# Reading a nanobody interface on an NPCBM/NEW2 domain

The target is an NPCBM/NEW2 domain-containing protein from Actinomycetes.

Target sequence: MHAESYVDIYLGGRCTSFTAEIGVDDEVGPSGSVEFEVSADGVSRYVSPTLTGDDDAVPIAVDVAGAKVLRLKVAVGANGNAHDHADWAAATVHCGS

Starting nanobody, numbered sequentially along the chain: QVQLQESGGGLVQPGGSLRLSCTASESSVKIIVMGWYRQISGKERELVARIFSEVDLPDYSDSVKGRFTITRDNTKNTVYLQMNSLKRGDTAVYYCNAYVTEGRKIHRIWGQGTQVTVSS

Predicted structure:
């Protein structure tokens, strides 16, 4: 059973914030339940409420200053494929000079 | 229950300036992002500017970059939109908007709107 998926992004300590609009594809309706997590260097910085396809996309911003590695994780409930419908829209890391 | 109080709209000539303010009522909620949308007559509401509280990060639509500045008073749950170099195309109803958390729920809240009219 594969209840979670994630992507790791190397930041190298050069970035300060991460922003995105998180959501679940509307076509899965209320049955697709997803939780989003942002971690920096193994430390959880943001965990969403459980979102479904009926929820509007939610803008988030996460402080990632000093982090070397950012992890974007999606966890699903009883529906084992709802993470394929999870979306990190307009995902952006903000890196200073 | 959070309410948004807007002020600062009005009539201005092209090239002029206005400053909008919006204050969220005090409560146990946490504000995620607060800002402004506008509705040009006959169109859907569109993002103008917003600022994320956690990281104090502004986000502007392309049509207003360089002309509008959003700032936040971190002690009063208030955002300000300084609108410079106004154009006739900026004429719209401007709505304050916030996303807030209450417990583990997220709510999207709208103000009543304030008219901005750019006309000679």
């Amino acid at each position: 059973m594969h209840a979670e998926s994630y992507v790791d992004i190397y930041l190298g300590g050069r970035c300060t914030s991460f922003t995105a609009e998180i959501g679940v594809d509307d076509e899965v309706g209320p049955s697709g339940s997803v939780e989003f997590e942002v971690s920096a260097d193994g430390v959880s910085r943001y965990v969403s409420p459980t979102l479904t396809g009926d929820d509007d996309a939610v803008p988030i911003a996460v402080d990632v200053a000093g982090a070397k590695v950012l992890r974007l994780k999606v966890a699903v409930g009883a529906n084992g494929n709802a993470h394929d419908h999870a979306d990190w829209a307009a995902a952006t890391v903000h890196c200073g000079s | 229950q959070v309410q948004l109080q807007e002020s600062g709209g009005g009539l201005v000539q092209p090239g002029g300036s206005l400053r909008l303010s919006c204050t969220a009522s005090e409560s146990s909620v946490k504000i995620i992002v607060m800002g402004w949308y506008r509705q040009i007559s006959g169109k859907e509401r569109e993002l103008v500017a917003r600022i994320f509280s956690e990281v104090d990060l502004p986000d502007y639509s392309d049509s207003v970059k360089g002309r509008f500045t959003i700032t936040r008073d971190n002690t009063k749950n208030t955002v300000y939109l300084q609108m410079n170099s106004l154009k006739r195309g900026d004429t719209a109803v401007y709505y304050c908007n916030a996303y807030v958390t209450e417990g583990r729920k997220i709510h999207r809240i709208w103000g009543q709107g304030t008219q901005v009219t750019v006309s000679s």

The structures and the rankings below are all computed, so every gain or loss is a predicted change in binding that nobody has measured.

## CDR2 against the target strands, with CDR1 and CDR3 beside it

The first design combines three mutations, F52Y, L57E and Y99L. In the starting nanobody, F52 in CDR2 sits against the target's P59, I60 and A61, L57 in CDR2 covers H94, and Y99 in CDR3 rests on P59. The triple mutant is a far poorer predicted binder, and the starting nanobody remains the baseline. None of the three new side chains has a reliable modelled position. A likely contributor is polarity, since Y52 brings a hydroxyl and E57 a charge to places held by purely hydrophobic side chains.

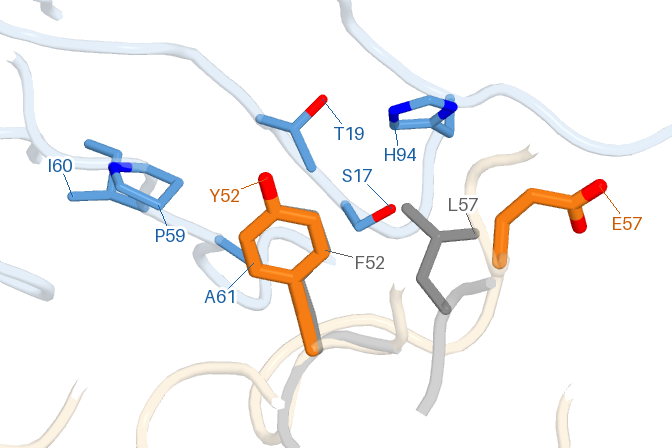
Close-up of F52Y and L57E laid onto the earlier design's pose, with the old side chains gray, the new ones orange and target residues S17, T19, P59, I60, A61 and H94 blue. In every panel, a dashed line is a polar contact in that particular model; the description keeps to bonds found in a majority of the models.

The next design pairs V33T in CDR1 with R104D in CDR3. V33 lies against the target's P59, while R104 makes only marginal contact with P49. This design ranks better and becomes the baseline, carrying T33 and D104. T33 keeps the contact with P59 and D104 stays at the margin of P49, so the contacts do not explain the gain or say which mutation matters.

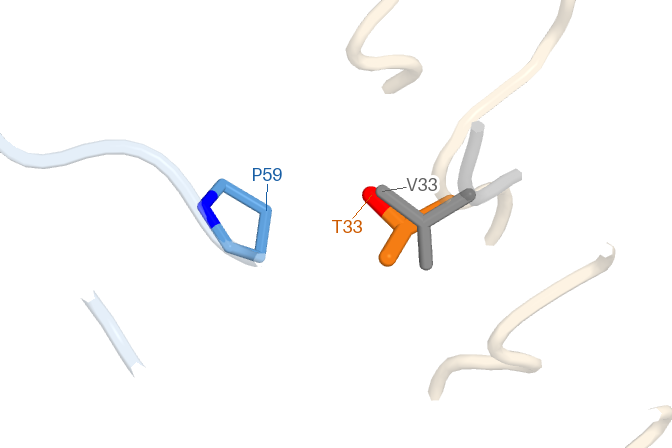
Close-up of V33T beside target residue P59.

Now R50T and L57I, both in CDR2. R50 forms a salt bridge with the target's E21, and L57 covers H94. The design is predicted to bind far worse than the baseline, which stands. Neither new side chain is placed with confidence. Threonine carries no charge and cannot replace the salt bridge to E21, which probably hurts, though L57I may contribute too.

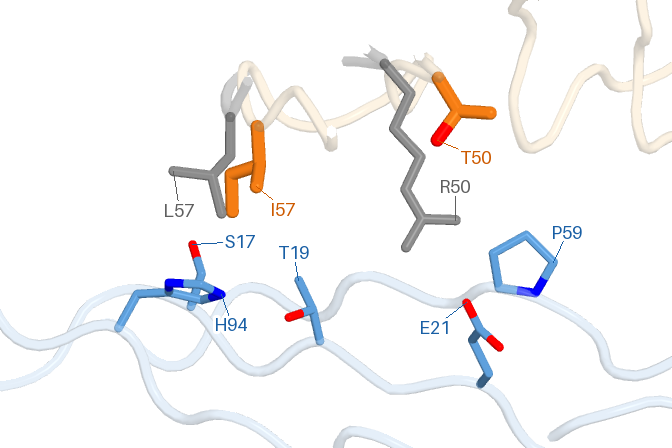
Close-up of R50T and L57I, with target residues S17, T19, E21, P59 and H94.

## The CDR3 aromatic and the acidic loop

This design brings together E54D in CDR2 and Y99W and D104N in CDR3. E54 only grazes the target's A61, Y99 sits on P59, and D104 is marginal to P49. It ranks far worse than the baseline, which is kept. Yet W99 spreads over D56, A57, V58 and P59, more of the target than Y99 covered. Elsewhere D54 loses its slight contact, F52 comes away from T19 and V55 from S17. The broader aromatic contact evidently does not make up for the rest, and the three mutations cannot be separated.

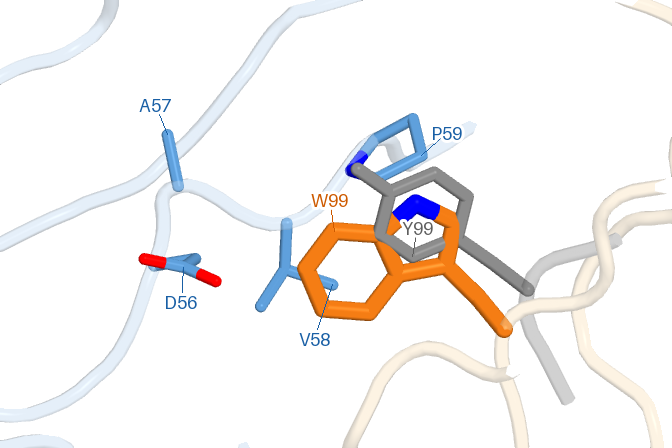
Close-up of Y99W, with target residues D56, A57, V58 and P59.

S53T in CDR2 joins H107D and R108K in CDR3. Neither S53 nor H107 has a steady contact with the target, whereas R108 forms a salt bridge with D56. The outcome is level: the design is predicted to bind about as well as the baseline, and it is not carried forward. T53 and D107 remain without steady contacts, and K108 keeps the salt bridge, as expected when one positive side chain replaces another.

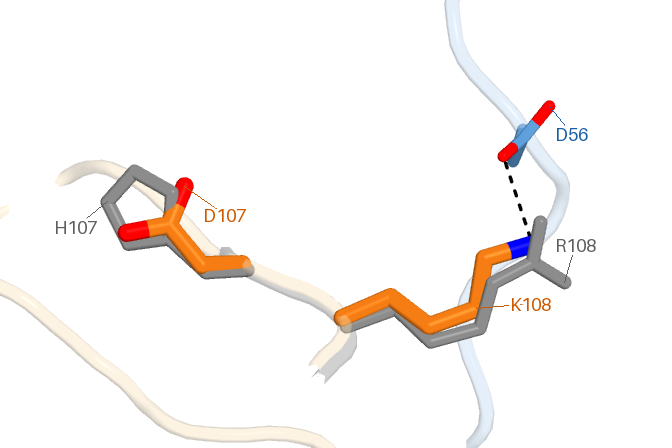
Close-up of H107D and R108K, with target residue D56.

R108K appears again, this time with I32L in CDR1. I32 makes slight contact with the target's P59 and I60, and R108 pairs with D56. The design is a better predicted binder and becomes the baseline, now with L32 and K108. L32 shifts its light contact to V58 and P59, and K108 holds the salt bridge. Such small changes in contact leave the improvement largely unexplained.

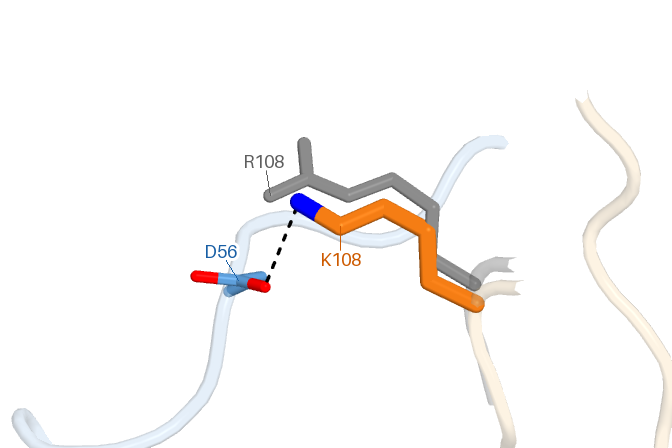
Close-up of R108K, with target residue D56.

## The CDR1 tip near V58 and P59

L32R in CDR1 is combined with D104K in CDR3. L32 grazes the target's V58 and P59, and D104 is marginal to P49. Predicted binding is far worse, so the baseline is unchanged. R32 has no steady contact with the target, while K104 remains at the edge of P49. A charged side chain is probably a poor substitute for leucine beside V58 and P59, but the charge reversal at 104 could also matter.

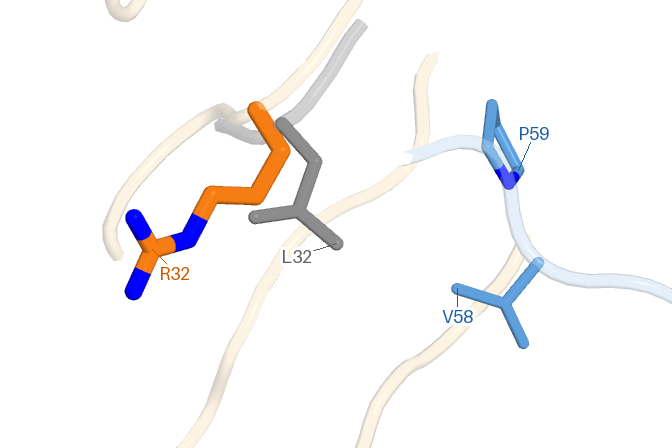
Close-up of L32R, with target residues V58 and P59.

Here L32Y is paired with K108H. L32 has its light contact with V58 and P59, and K108 its salt bridge with D56. This design ranks far worse, and the baseline stays. Neither replacement has a trustworthy modelled position. Histidine is mostly uncharged at neutral pH, so it is likely a weaker partner for D56 than lysine; the effect of Y32 cannot be separated from that.

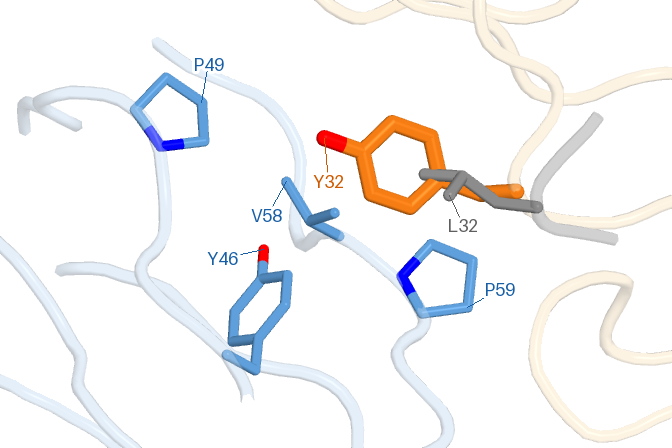
Close-up of L32Y, with target residues Y46, P49, V58 and P59.

Three CDR1 mutations come together next: K30S, L32I and T33V. K30 has no steady contact, L32 grazes V58 and P59, and T33 lies against P59. The design is a poorer predicted binder, though not drastically so, and it is set aside. S30 is also without steady contact, I32 and V33 keep the contacts of the residues they replace, and the binder's K105 even gains a salt bridge with the target's D55. The contacts offer no explanation for the loss.

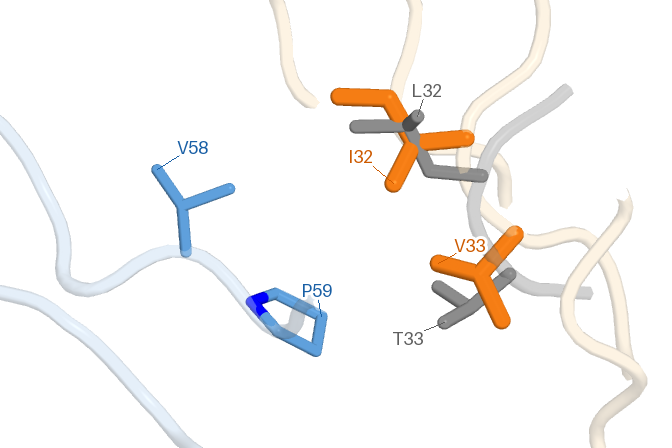
Close-up of L32I and T33V, with target residues V58 and P59.

L32F in CDR1 is tried with I106V in CDR3. L32 touches V58 and P59 lightly, while I106 fills in against P49 and V58. It is predicted to bind far worse than the baseline, which holds. F32 now sits firmly on V58, but V106 reaches only V58 and no longer P49. Valine is smaller than isoleucine, which plausibly accounts for the lost contact, if not for the whole drop.

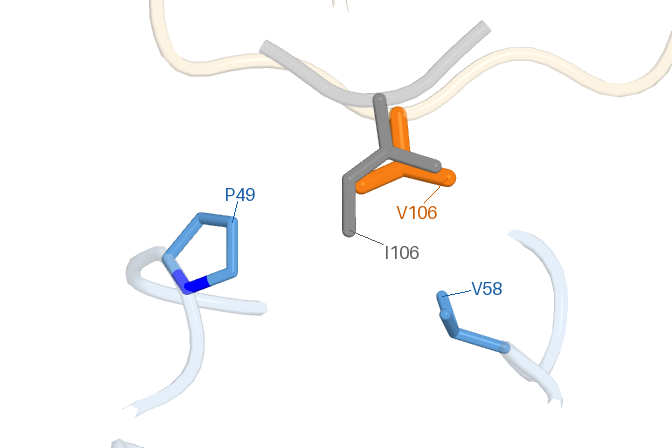
Close-up of I106V, with target residues P49 and V58.

## The hydrophobic core and its charged neighbor

T33F in CDR1 accompanies F52I and V55K in CDR2. T33 rests on P59; F52 covers T19, P59, I60 and A61; V55 lies against S17, A61 and D63. The result is a far poorer predicted binder, and the baseline is retained. No new side chain is confidently placed. Isoleucine lacks phenylalanine's aromatic ring and probably covers the patch less well, but any of the three mutations could be responsible.

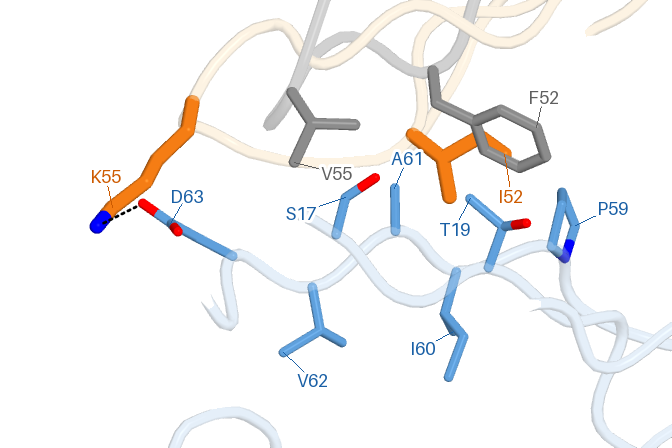
Close-up of F52I and V55K, with target residues S17, T19, P59, I60, A61, V62 and D63.

The following design carries R50K in CDR2 with Y99R and D104V in CDR3. R50 pairs with E21, Y99 sits on P59, and D104 is marginal to P49. It ranks far worse, leaving the baseline in place, and the model gives no dependable position for any of the replacements. K50 keeps the positive charge, so charge alone may not be enough at 50; R99 also puts a charge where an aromatic ring met proline.

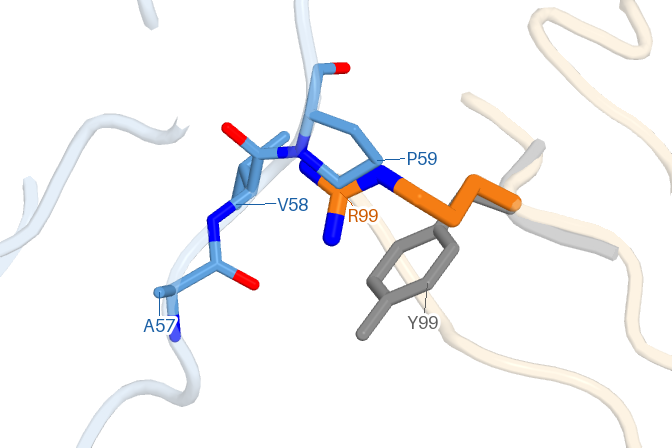
Close-up of Y99R laid onto the earlier design's pose, with target residues A57, V58 and P59.

## CDR3 revisited

Y99W returns, now with E102L and H107D, all in CDR3. Y99 contacts P59, while E102 and H107 have no steady contact with the target. This design is predicted to bind better and becomes the baseline, with W99, L102 and D107. W99 covers D56, A57, V58 and P59; L102 and D107 stay without steady contacts. The larger aromatic surface may help, but W99 made the same contacts in a far worse design, so its surroundings must matter.

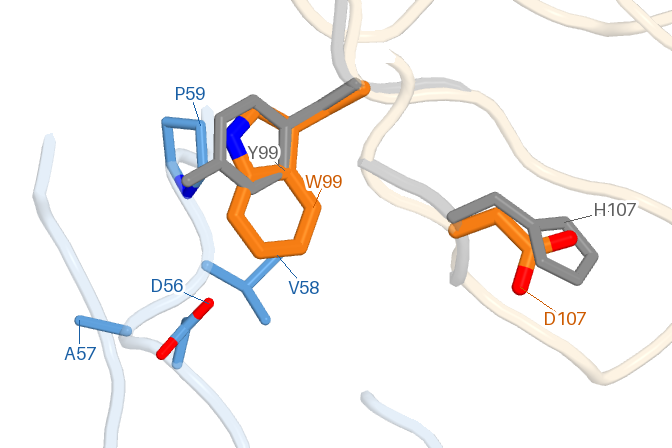
Close-up of Y99W and H107D, with target residues D56, A57, V58 and P59.

## F52, its CDR2 neighbors and the CDR3 contacts

F52V in CDR2 is combined with K108R in CDR3. F52 covers T19, P59, I60 and A61, and K108 both lies against D56 and forms a salt bridge with it. The design ranks far worse, and the baseline remains. Neither new side chain is modelled with confidence. Valine is much smaller than phenylalanine and would likely leave part of the patch uncovered.

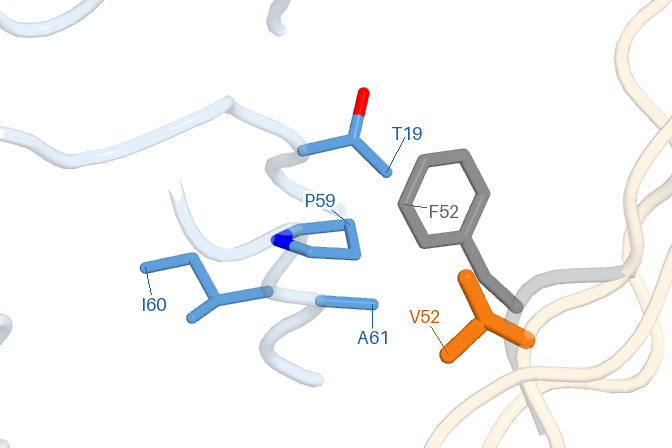
Close-up of F52V laid onto the earlier design's pose, with target residues T19, P59, I60 and A61.

F52M and L57A both fall in CDR2. F52 covers the same four target residues, and L57 sits on H94. Predicted binding drops far below the baseline, which is kept, and both replacements lack a reliable position. Alanine is probably too small to cover H94 as leucine does, while methionine gives up the aromatic ring; the two effects are not separated.

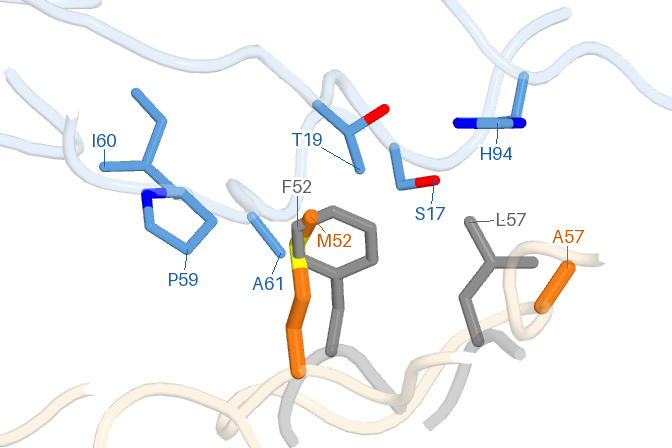
Close-up of F52M and L57A, with target residues S17, T19, P59, I60, A61 and H94.

V55L in CDR2 is paired with I106V in CDR3. V55 contacts S17, A61 and D63, and I106 contacts P49 and V58. The design is a poorer predicted binder, so the baseline stands. L55 gains V62 but loses S17, V106 loses P49, and L57 comes away from H94. The larger leucine may disturb the fit around 55, though the smaller V106 is an equally open explanation.

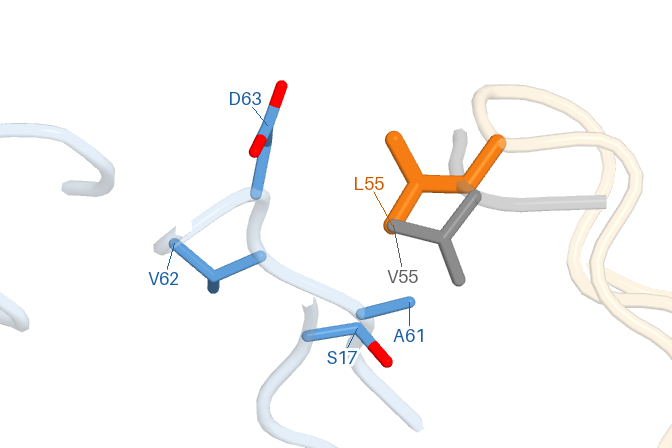
Close-up of V55L, with target residues S17, A61, V62 and D63.

This design holds L32I, L57R and W99Y. L32 grazes V58 and P59, L57 covers H94, and W99 spans D56, A57, V58 and P59. It is predicted to bind far worse and is not carried forward. I32 only grazes P59, and Y99 keeps V58 and P59 but loses D56 and A57, as might be expected of a smaller ring. R57 stays on H94 and adds a hydrogen bond to it, and V55 gains V62, yet these do not rescue the design.

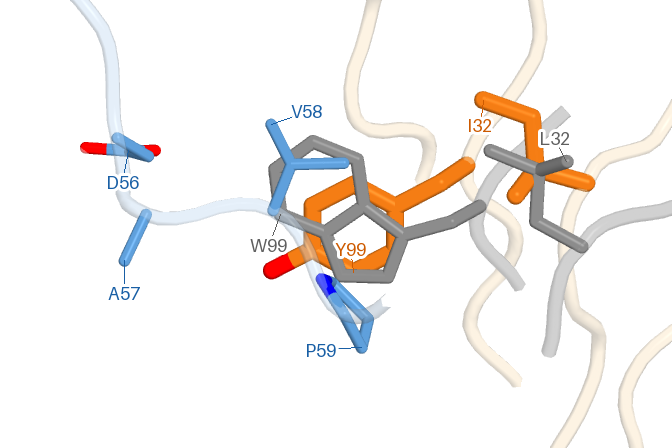
Close-up of L32I and W99Y, with target residues D56, A57, V58 and P59.

T33R in CDR1 meets F52W in CDR2. T33 rests on P59, and F52 covers T19, P59, I60 and A61. The pair ranks far worse than the baseline, which is unchanged, and neither side chain has a dependable modelled position. Tryptophan is aromatic but larger than phenylalanine, so it may not fit the same space; the charge of R33 may also be unwelcome.

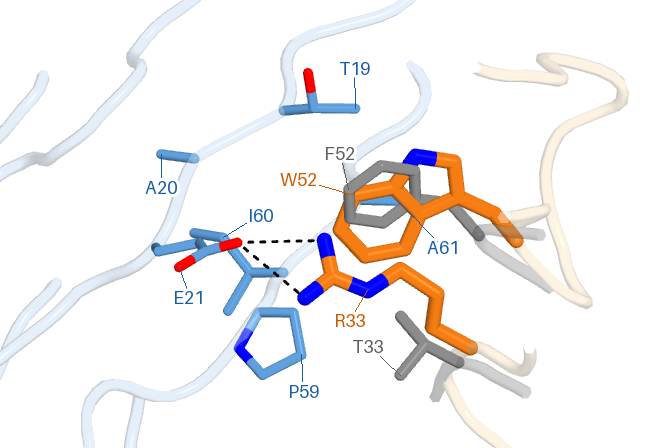
Close-up of T33R and F52W, with target residues T19, A20, E21, P59, I60 and A61.

R50Y and F52M are both in CDR2. R50 forms the salt bridge with E21, and F52 covers its four-residue patch. The design is a far poorer predicted binder, and the baseline holds. Neither replacement is confidently placed. Tyrosine cannot supply the positive charge that pairs with E21, a likely part of the loss.

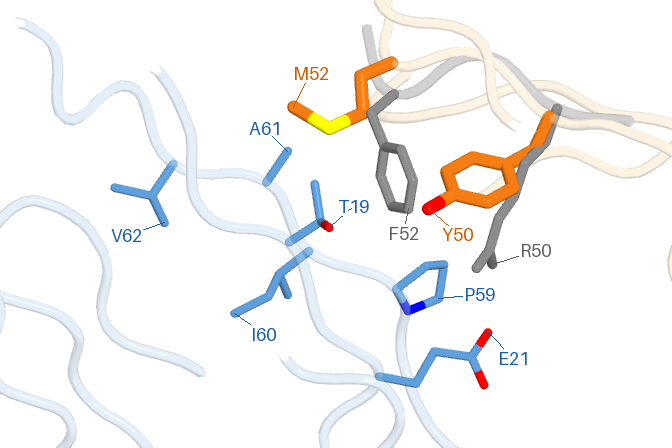
Close-up of R50Y and F52M laid onto the earlier design's pose, with target residues T19, E21, P59, I60, A61 and V62.

The best design overall is therefore the one that introduced W99, L102 and D107 on top of T33, D104, L32 and K108. It is predicted to bind far better than the starting nanobody, with moderate confidence in its modelled interface.

Best design: QVQLQESGGGLVQPGGSLRLSCTASESSVKILTMGWYRQISGKERELVARIFSEVDLPDYSDSVKGRFTITRDNTKNTVYLQMNSLKRGDTAVYYCNAWVTLGDKIDKIWGQGTQVTVSS

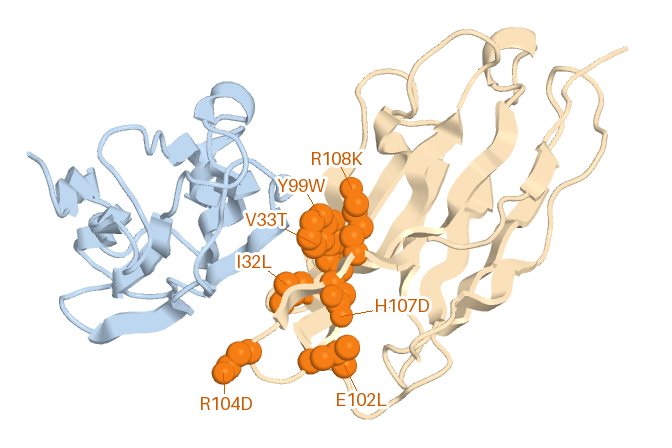
The whole final complex, with the target pale blue, the binder pale orange and the side chains that differ from the start shown as orange spheres.

## What this target wants from a binder

The predictions favor a hydrophobic center in CDR2 flanked by two charged pairs. F52 covers T19, P59, I60 and A61, and every design that replaces it, whether with Y, I, V, M or W, ranks far worse. Other mutations were always present, but the pattern favors keeping phenylalanine. L57 against H94 looks similar: designs with E, I, A or R there all fall far behind. At 55, a compact hydrophobic valine is the safer choice, as designs with K or L both rank worse.

For the charged pairs, R50 faces E21, and designs with T, K or Y in its place all do far worse, so arginine itself seems preferred. Opposite D56, position 108 wants a positive charge. Lysine and arginine both form the salt bridge, and the design with histidine fares far worse.

At 99, a broad aromatic is favored. Tryptophan reaches from D56 to P59, but it appears in both a far worse design and the best one, so its value depends on context. Isoleucine at 106 reaches both P49 and V58, while valine loses P49 in two poorer designs. In CDR1, L32 and T33 belong to the best design. Charged or aromatic replacements at either position accompany large losses, and the design restoring I32 and V33 together, along with K30S, is also worse.

Position 104 is less clear. Aspartate is in the best design, and designs with N, K or V there rank far worse, but its marginal contact with P49 does not explain why. Above all, the predictions advise against trading the hydrophobic side chains of CDR2 for polar, charged or poorly fitting ones, and against counting new contacts as proof of better binding.